# A minibinder for a DUF5611 family protein

The target was an archaeal DUF5611 family protein.

Target sequence: MKFDIKRGHGSSLEGDGLRKLMQDILGPVKEKDDGTLVTSFGATTQFEVKMLSKTVLSVVSESDKKASPEAMGESSKKYNKFMEAATGFNSKERTKRLKKKAKDGKL

Starting minibinder: DDDDFERLFMILMRNYDKVAKIAAEIFDFDESEIINIAEKGGKDPADFLFELFMELFDEIKEFLEELRQ

This is the structural model for those sequences.
């Protein structure tokens, strides 16, 4: 999915900023040839993140559907902490923005 | 109660139809539109819905708490 980054916040992610944020909140980070950053945590087996622009973050994930409740809870908690730190928006604001994107056909 | 919600979250993640239905209610969408978005991602729709559930976690919790009243 594509998420808005709060205006002025994207500069904090440039360079090594996004990698460091992922390492601090999620776990060890690998980089794909195209610059996409990859990690794993909890039930999330692959978590791919890329800055598409200063205002757009791309997030794609794969999960273990047979993971324990504890692992799924870890995924949910770490995901939401990371997304707020990366985008500058809390979960309620991100949901509002996604809802608008979905209605506009841009999700 | 976090433990109860985690179990509900797990049940929903194993039931593709229920995940799409709840997301449709939150987004004010038809369920088919949510499923179409998941399938267009070029990945397993269950992975897309898992990501969507992680994103909407607090909103889903609120939605379900309102239904209990």
């Amino acid at each position: 999915m594509k998420f808005d980054i709060k205006r002025g916040h994207g500069s904090s992610l440039e360079g090594d900023g996004l990698r460091k944020l992922m390492q601090d909140i999620l776990g060890p980070v690998k980089e794909k040839d195209d610059g996409t950053l990859v990690t794993s945590f909890g039930a999330t087996t692959q978590f791919e993140v890329k800055m598409l622009s200063k205002t757009v973050l791309s997030v794609v994930s794969e999960s273990d559907k047979k993971a324990s409740p504890e692992a799924m809870g870890e995924s949910s908690k770490k995901y939401n902490k990371f997304m707020e730190a990366a985008t500058g928006f809390n979960s309620k604001e991100r949901t509002k923005r996604l809802k608008k994107k979905a209605k506009d056909g841009k999700l | 109660d976090d433990d109860d919600f985690e179990r509900l979250f797990m049940i929903l993640m194993r039931n593709y139809d229920k995940v799409a239905k709840i997301a449709a209610e939150i987004f004010d969408f038809d369920e088919s539109e949510i499923i179409n978005i998941a399938e267009k991602g070029g990945k397993d729709p269950a992975d897309f819905l898992f990501e969507l559930f992680m994103e909407l976690f607090d909103e889903i919790k609120e939605f379900l708490e309102e239904l209990r009243q």

Every structure and effect described here came from computer prediction rather than measurement.

## Helix 4 and the target's strands

We begin with histidine in place of the binder's Asp28 and leucine in place of Met54, which together appeared to enhance modeled binding. Loop position 28 had no steady contact either way. On helix 4, Leu54 kept methionine's packing against the target's Ser75 and Tyr79 and added Ser76, while a backbone hydrogen bond to Asn80 disappeared. Leucine may have fitted this surface more snugly, though neither mutation was tested alone. This variant became the template, the design on which further mutations were made.

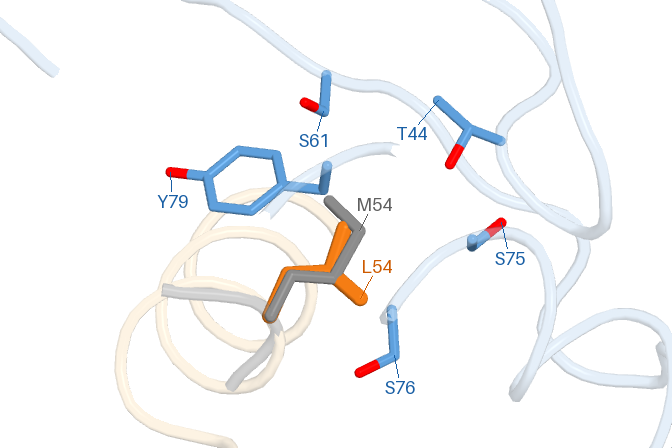
Leucine in place of Met54 near Ser75, Ser76 and Tyr79, with the old side chain gray, the new one orange and target residues blue. Only one of the repeated predictions is pictured each time, with dashes for its possible hydrogen bonds; only those that persist from model to model count as bonds in the text.

With phenylalanine in place of Met10 and tyrosine in place of Phe50, the binder was predicted to bind worse than the template. Phe10 left the target's Met72 for Ala67 and Ser68. Tyr50 hydrogen-bonded to the target's Thr44 and Ser75 but lost contact with Ala43. New hydrogen bonds may not repay the cost of taking polar groups out of water, although either mutation could have been responsible.

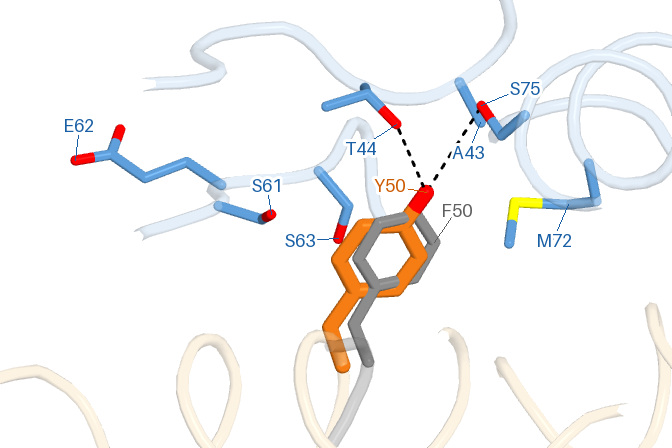
Tyrosine in place of Phe50, with the target's Ala43, Thr44, Ser63 and Ser75.

With glutamate in place of Arg7 and aspartate in place of Glu51, affinity was estimated to be lower than the template's. Glu7 only grazed the target's Pro69. Glu51 had lain against the target's Met1, Val59 and Ser61, whereas the shorter aspartate reached only Ser61, forming a hydrogen bond. The binder's Asp47 also lost its bond to the target's Ser63 backbone.

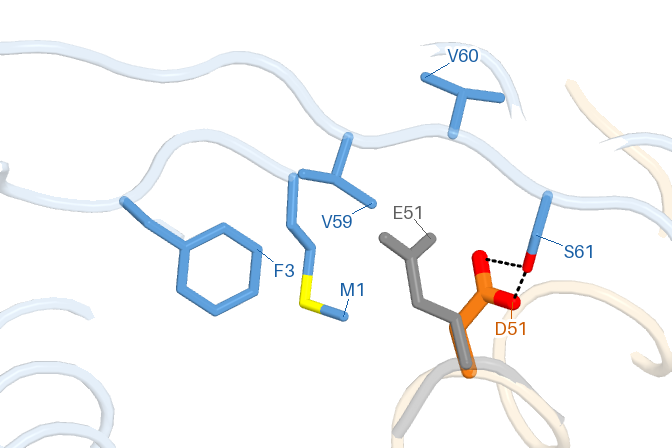
Aspartate in place of Glu51, facing the target's Met1, Val59 and Ser61.

When aspartate in place of Glu51 was paired with glutamine in place of the binder's Glu62, the predicted bond was about as strong as the template's. Position 62 had no steady contact before or after, and Asp51 merely brushed the target's Ser61 and Ser63. The binder shifted, however, bringing its residues 27 to 29 against the target's Lys92, Thr95 and Lys99. That may have offset the shorter reach, so the template stayed.

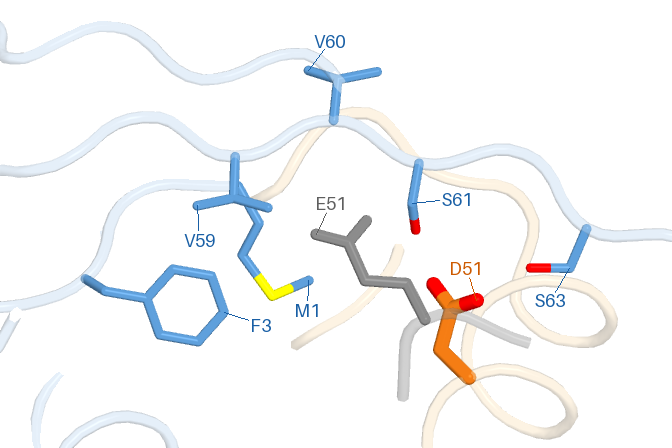
Aspartate in place of Glu51, near the target's Ser61 and Ser63.

With glutamate in place of Ala46 and glycine in place of Glu59, the predicted hold was far weaker, and no reliable pose emerged. Ala46 had skimmed the target's Lys65, and Glu59 had rested on its Thr95. Glycine may have loosened helix 4, or glutamate may have been a poor fit at 46.

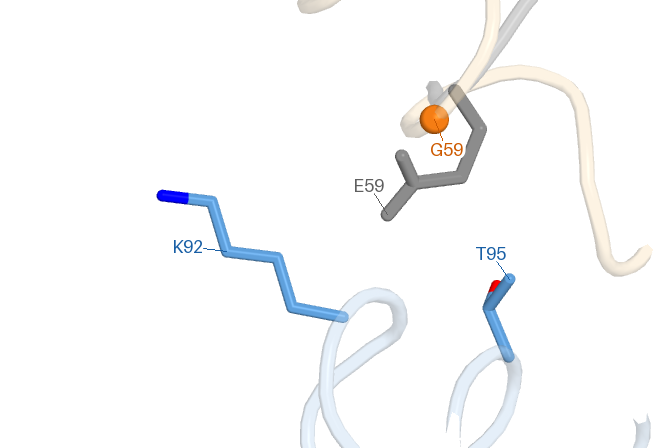
Glycine in place of Glu59, with the target's Lys92 and Thr95.

Leucine in place of Phe48, on its own, appeared to impair modeled binding severely. The ring had lain against the target's Met1, and without it the binder could not be placed with confidence. Aromatic rings pair well with methionine, and this one may also have supported the binder's own core.

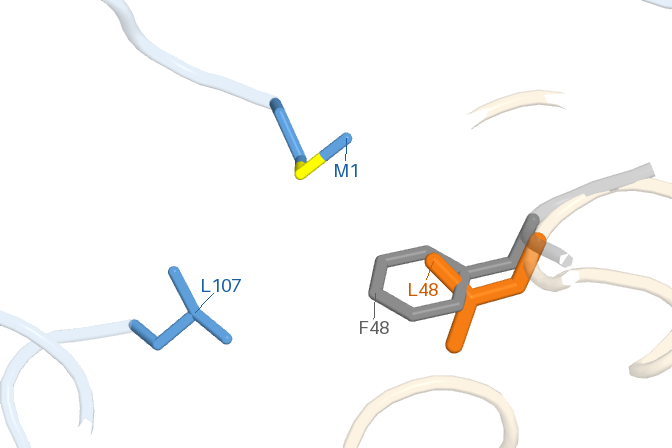
Leucine in place of Phe48, with the target's Met1 and Leu107.

Glycine in place of Leu56, together with serine in place of the binder's Glu62, was expected to bind worse than the template. The pose became uncertain. Only Leu56 had made a steady contact, with the target's Thr95, so I suspect the glycine, which removed a hydrophobic side chain and tends to destabilize helices.

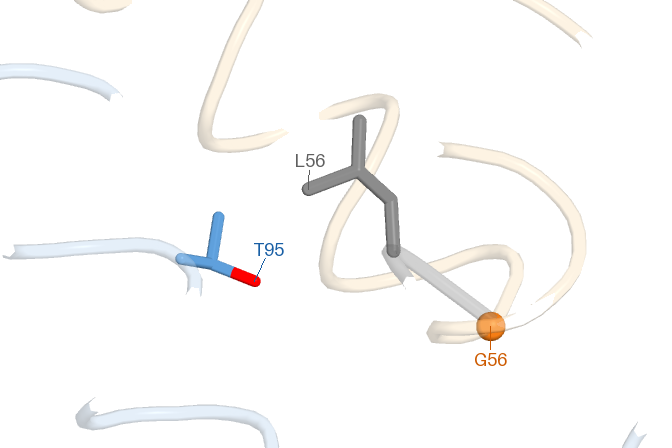
Glycine in place of Leu56, opposite the target's Thr95.

## The target's C-terminal helix and Tyr79

With tyrosine in place of Phe27 and serine in place of Ile37, estimated affinity fell below the template's. Either ring at 27, on helix 2, lay against the target's Lys99. On helix 3, however, the small polar serine gave up isoleucine's contact with the target's Leu107, a plausible cause of the decline.

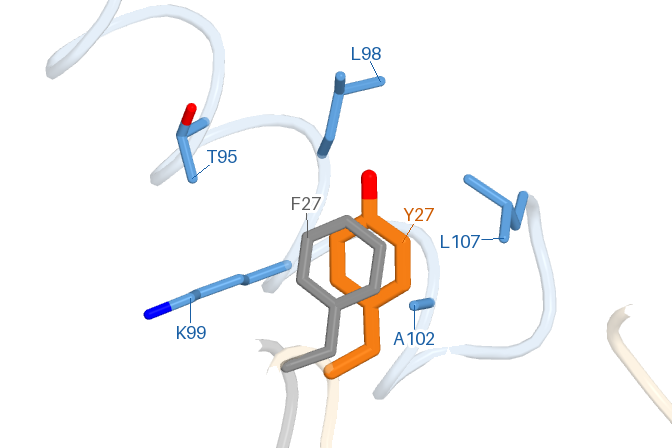
Tyrosine in place of Phe27, near the target's Leu98, Lys99 and Ala102.

With alanine in place of Glu55 and aspartate in place of Glu59, the modeled bond was about as strong as before. Ala55 still touched the target's Phe3 and Tyr79, but lost the hydrogen bond to Tyr79 and the salt bridge to Arg94. Meanwhile, Asp59 gained a salt bridge to the target's Lys92 and a hydrogen bond to Thr95. Gains may have balanced losses, and the template was retained.

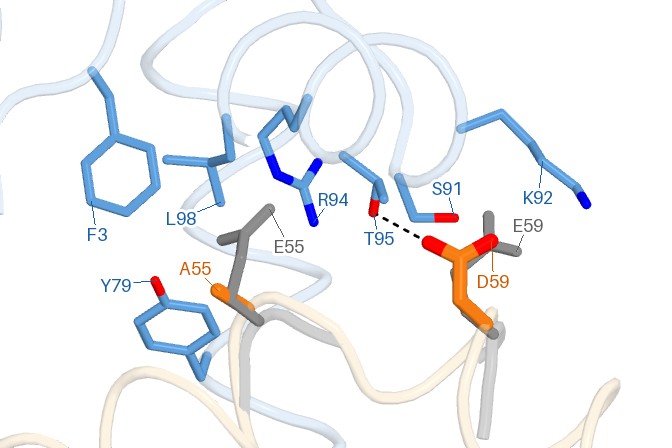
Alanine in place of Glu55 and aspartate in place of Glu59, with the target's Tyr79, Lys92, Arg94 and Thr95.

With glutamate in place of Arg7 and leucine in place of Phe27, the predicted hold was stronger. Position 7 had no steady contact in either form. Leu27 touched the target's Leu98 as well as Lys99, the binder's Phe29 reached Leu107, and its Glu51 gained hydrogen bonds to Ser61. The smaller side chain may have let the surfaces settle together, although a charge effect from Glu7 was also possible. Both mutations entered the template.

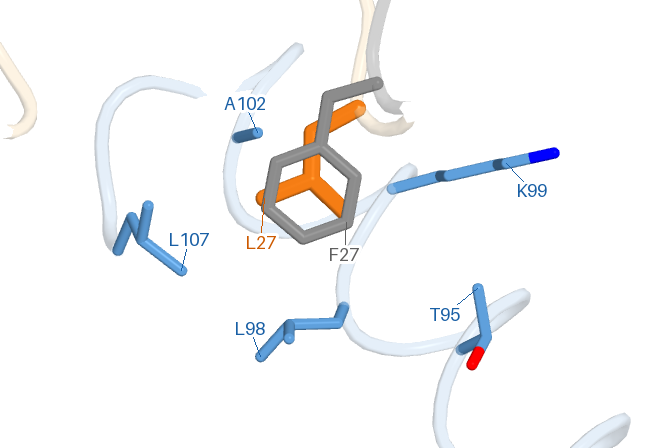
Leucine in place of Phe27, beside the target's Leu98 and Lys99.

Threonine in place of Glu55 appeared to impair modeled binding greatly, leaving no dependable pose. Glutamate had engaged the target's Phe3, Tyr79, Arg94 and Leu98. Because alanine had been tolerated here, albeit alongside Asp59, lost charge might not be the whole explanation. Threonine branches next to the backbone, which may have strained the helix or crowded the site.

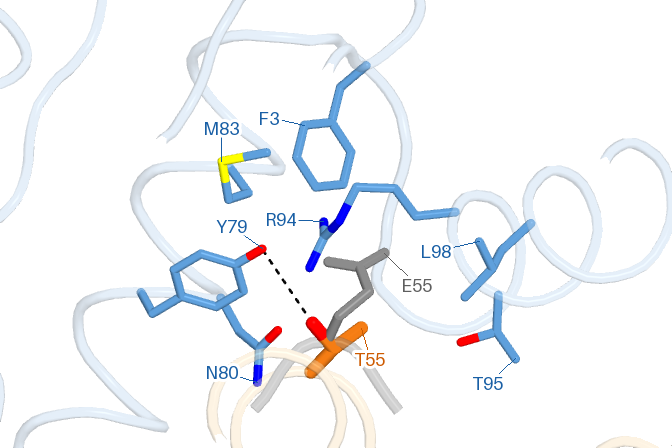
Threonine in place of Glu55, among the target's Phe3, Tyr79, Arg94 and Leu98.

Tyrosine in place of Phe57 was predicted to bind about as well as the template. Both rings made only glancing contact with the target's Ser76, so the hydroxyl apparently had little to add. Phe57 stayed.

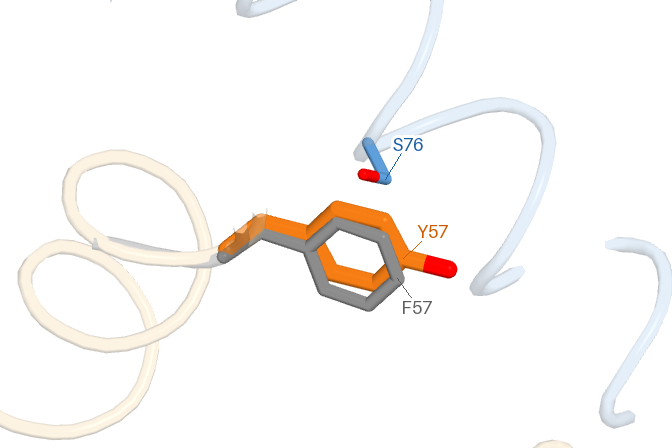
Tyrosine in place of Phe57, next to the target's Ser76.

With phenylalanine in place of both Met13 and Leu27, affinity was estimated to be lower than the template's. Position 13 lay against the target's Met72 either way. Phe27 added a contact with the target's Ala102, but the binder's Phe29 lost Leu107 and its Glu51 lost a hydrogen bond to Ser61. Those losses undid contacts that had arrived with Leu27.

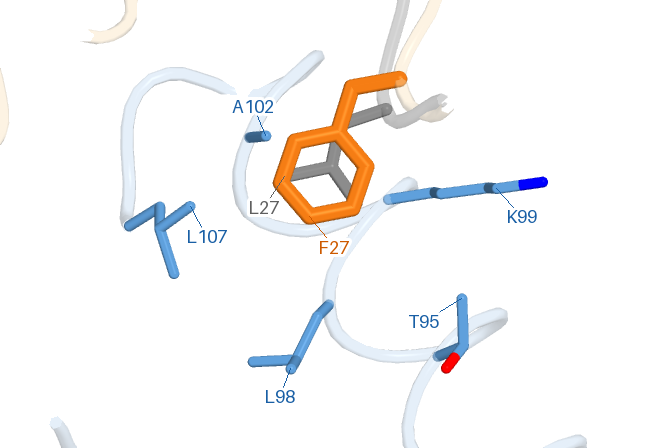
Phenylalanine in place of Leu27, with the target's Leu98, Lys99 and Ala102.

## From the target's Met1 to Met72, and the binder's loops

With glutamate in place of Asp47 and glutamine in place of Glu51, the predicted bond was weaker than the template's. Glu47 lost aspartate's salt bridge to the target's Lys65 and hydrogen bond to the Ser63 backbone, while remaining near the like-charged Glu62. Gln51 traded hydrogen bonds with the target's Ser61 for one to the Val59 backbone. These polar contacts seemed sensitive even to conservative mutations.

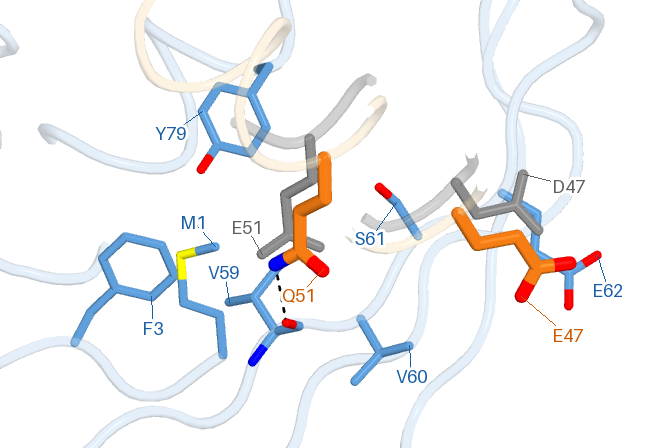
Glutamate in place of Asp47 and glutamine in place of Glu51, with the target's Val59, Ser61 and Glu62.

With only phenylalanine in place of Met13, the predicted hold was far stronger, and this variant became the template. The ring, on helix 1, kept methionine's contact with the target's Met72. Nearby, the binder's Met10 gained Gly73, Ile11 gained Pro69 and Phe50 gained Thr44, though Asp58 lost a hydrogen bond to Ser91. The rigid ring may have seated helix 1 more firmly. In hindsight, Phe27 was the likely liability when this mutation was tried before.

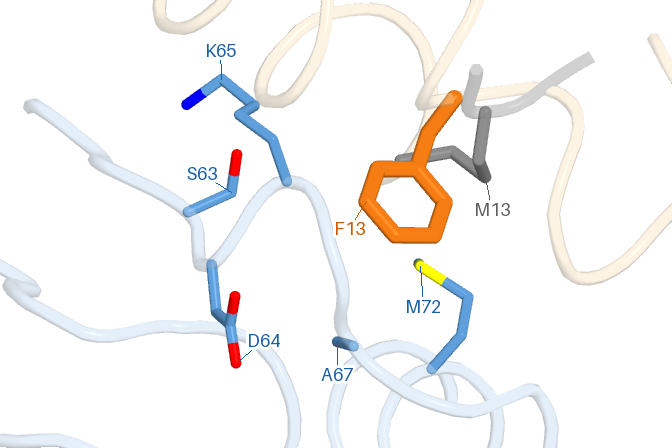
Phenylalanine in place of Met13, near the target's Ala67 and Met72.

Serine in place of Asp30 appeared to impair modeled binding. Neither loop residue had a steady target contact, and although the binder's Phe50 lost touch with the target's Glu62, the contacts offered no clear explanation.

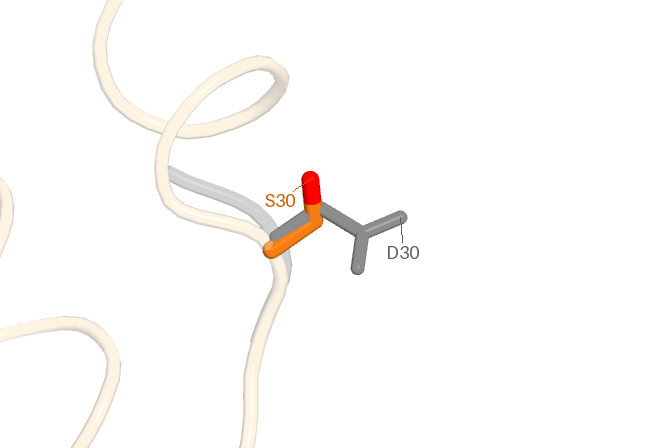
Serine in place of Asp30, with no target residue close enough to be drawn.

Phenylalanine in place of Leu56 was expected to bind far worse than the template, and no trustworthy pose was found. Leucine had rested on the target's Thr95. Taken with the earlier glycine variant, this suggested a site suited to a medium-sized hydrophobic side chain.

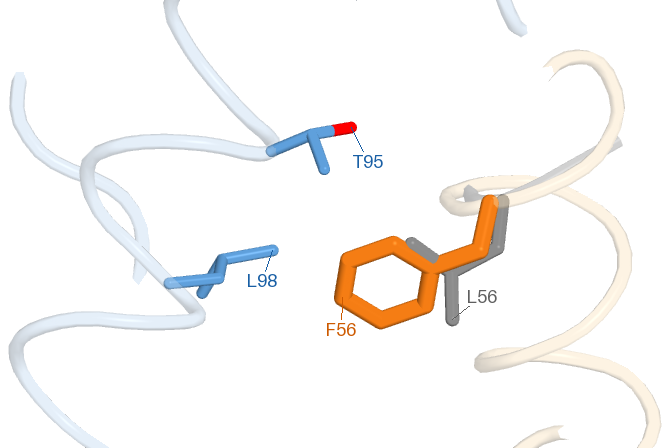
Phenylalanine in place of Leu56, with the target's Thr95 and Leu98.

With glutamate in place of Lys43 and aspartate in place of Ala46, estimated affinity was lower than the template's. The binder adopted a different pose, in which Glu43 just grazed the target's Met1. The salt bridge from Lys43 to the target's Glu62 was gone, as was the contact from Ala46 to Lys65. Added negative charge near that glutamate may have been repelled.

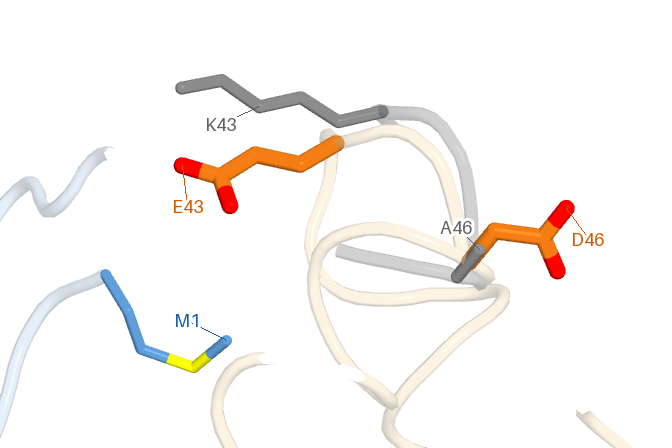
Glutamate in place of Lys43 and aspartate in place of Ala46, with the target's Met1 and the old binder laid onto the new pose.

With isoleucine in place of Phe29 and glutamate in place of Phe50, the modeled bond was far weaker than the template's. Ile29 kept the target's Ala102 but lost Leu107. Phe50 had covered the target's Ala43, Thr44, Ser61 to Ser63 and Met72, whereas Glu50 bonded to the Ser63 backbone and formed a salt bridge with Lys65. These polar gains apparently could not replace the lost aromatic packing.

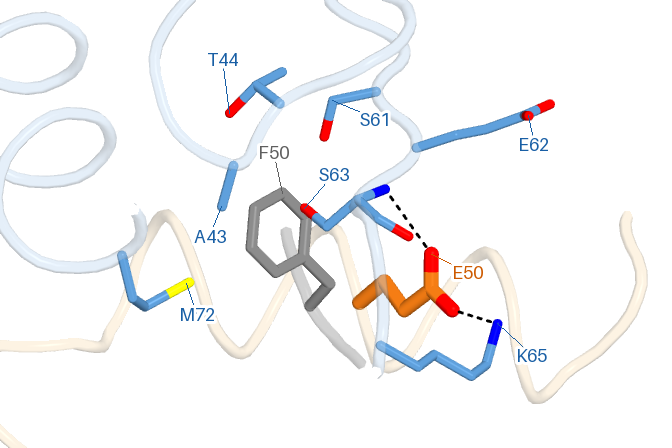
Glutamate in place of Phe50, with the target's Ala43, Thr44, Ser63, Lys65 and Met72.

## The interface as a whole

The best design carried Glu7, Phe13, Leu27, His28 and Leu54. It had a confidently modeled interface and was predicted to bind far better than the starting design.

Final sequence: DDDDFEELFMILFRNYDKVAKIAAEILHFDESEIINIAEKGGKDPADFLFELFLELFDEIKEFLEELRQ

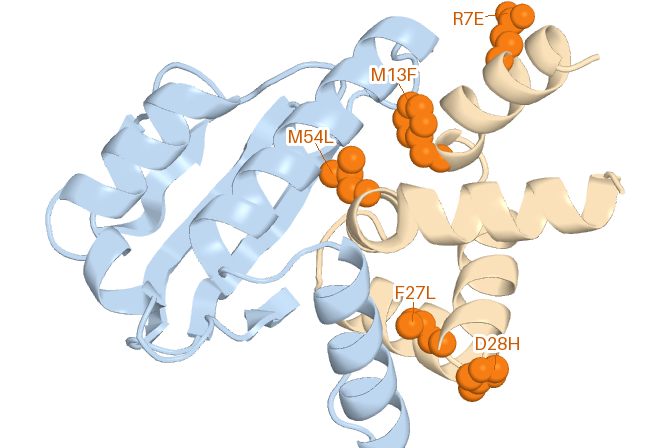
The final complex, with the target pale blue, the binder pale orange and the side chains that differ from the start as orange spheres.

So what did this target want? The predictions favored a hydrophobic binder surface around its Met72, with Phe13, the clearest single gain, beside Phe50 and Leu54. They also favored Phe48 against the target's Met1, Leu56 against Thr95, and Leu27 rather than a ring against Leu98 and Lys99. Hydrophobic Phe29 and Ile37 covered the target's Leu107, though their support came from paired mutations.

Among polar residues, the predictions favored keeping the binder's Lys43 opposite the target's Glu62, Asp47 by Ser63 and Lys65, and Glu55 by Tyr79 and Arg94. Glu51 suited the target's Ser61, although one aspartate variant held level, as did one with alanine at 55. Position 57 accepted either ring tried.

The predictions argued against leucine at 48, threonine at 55, phenylalanine at 56 and serine at 30. Less directly, they discouraged glycine in helix 4, acidic residues at 43 and 46, and trading the packing of Phe50 for polar contacts.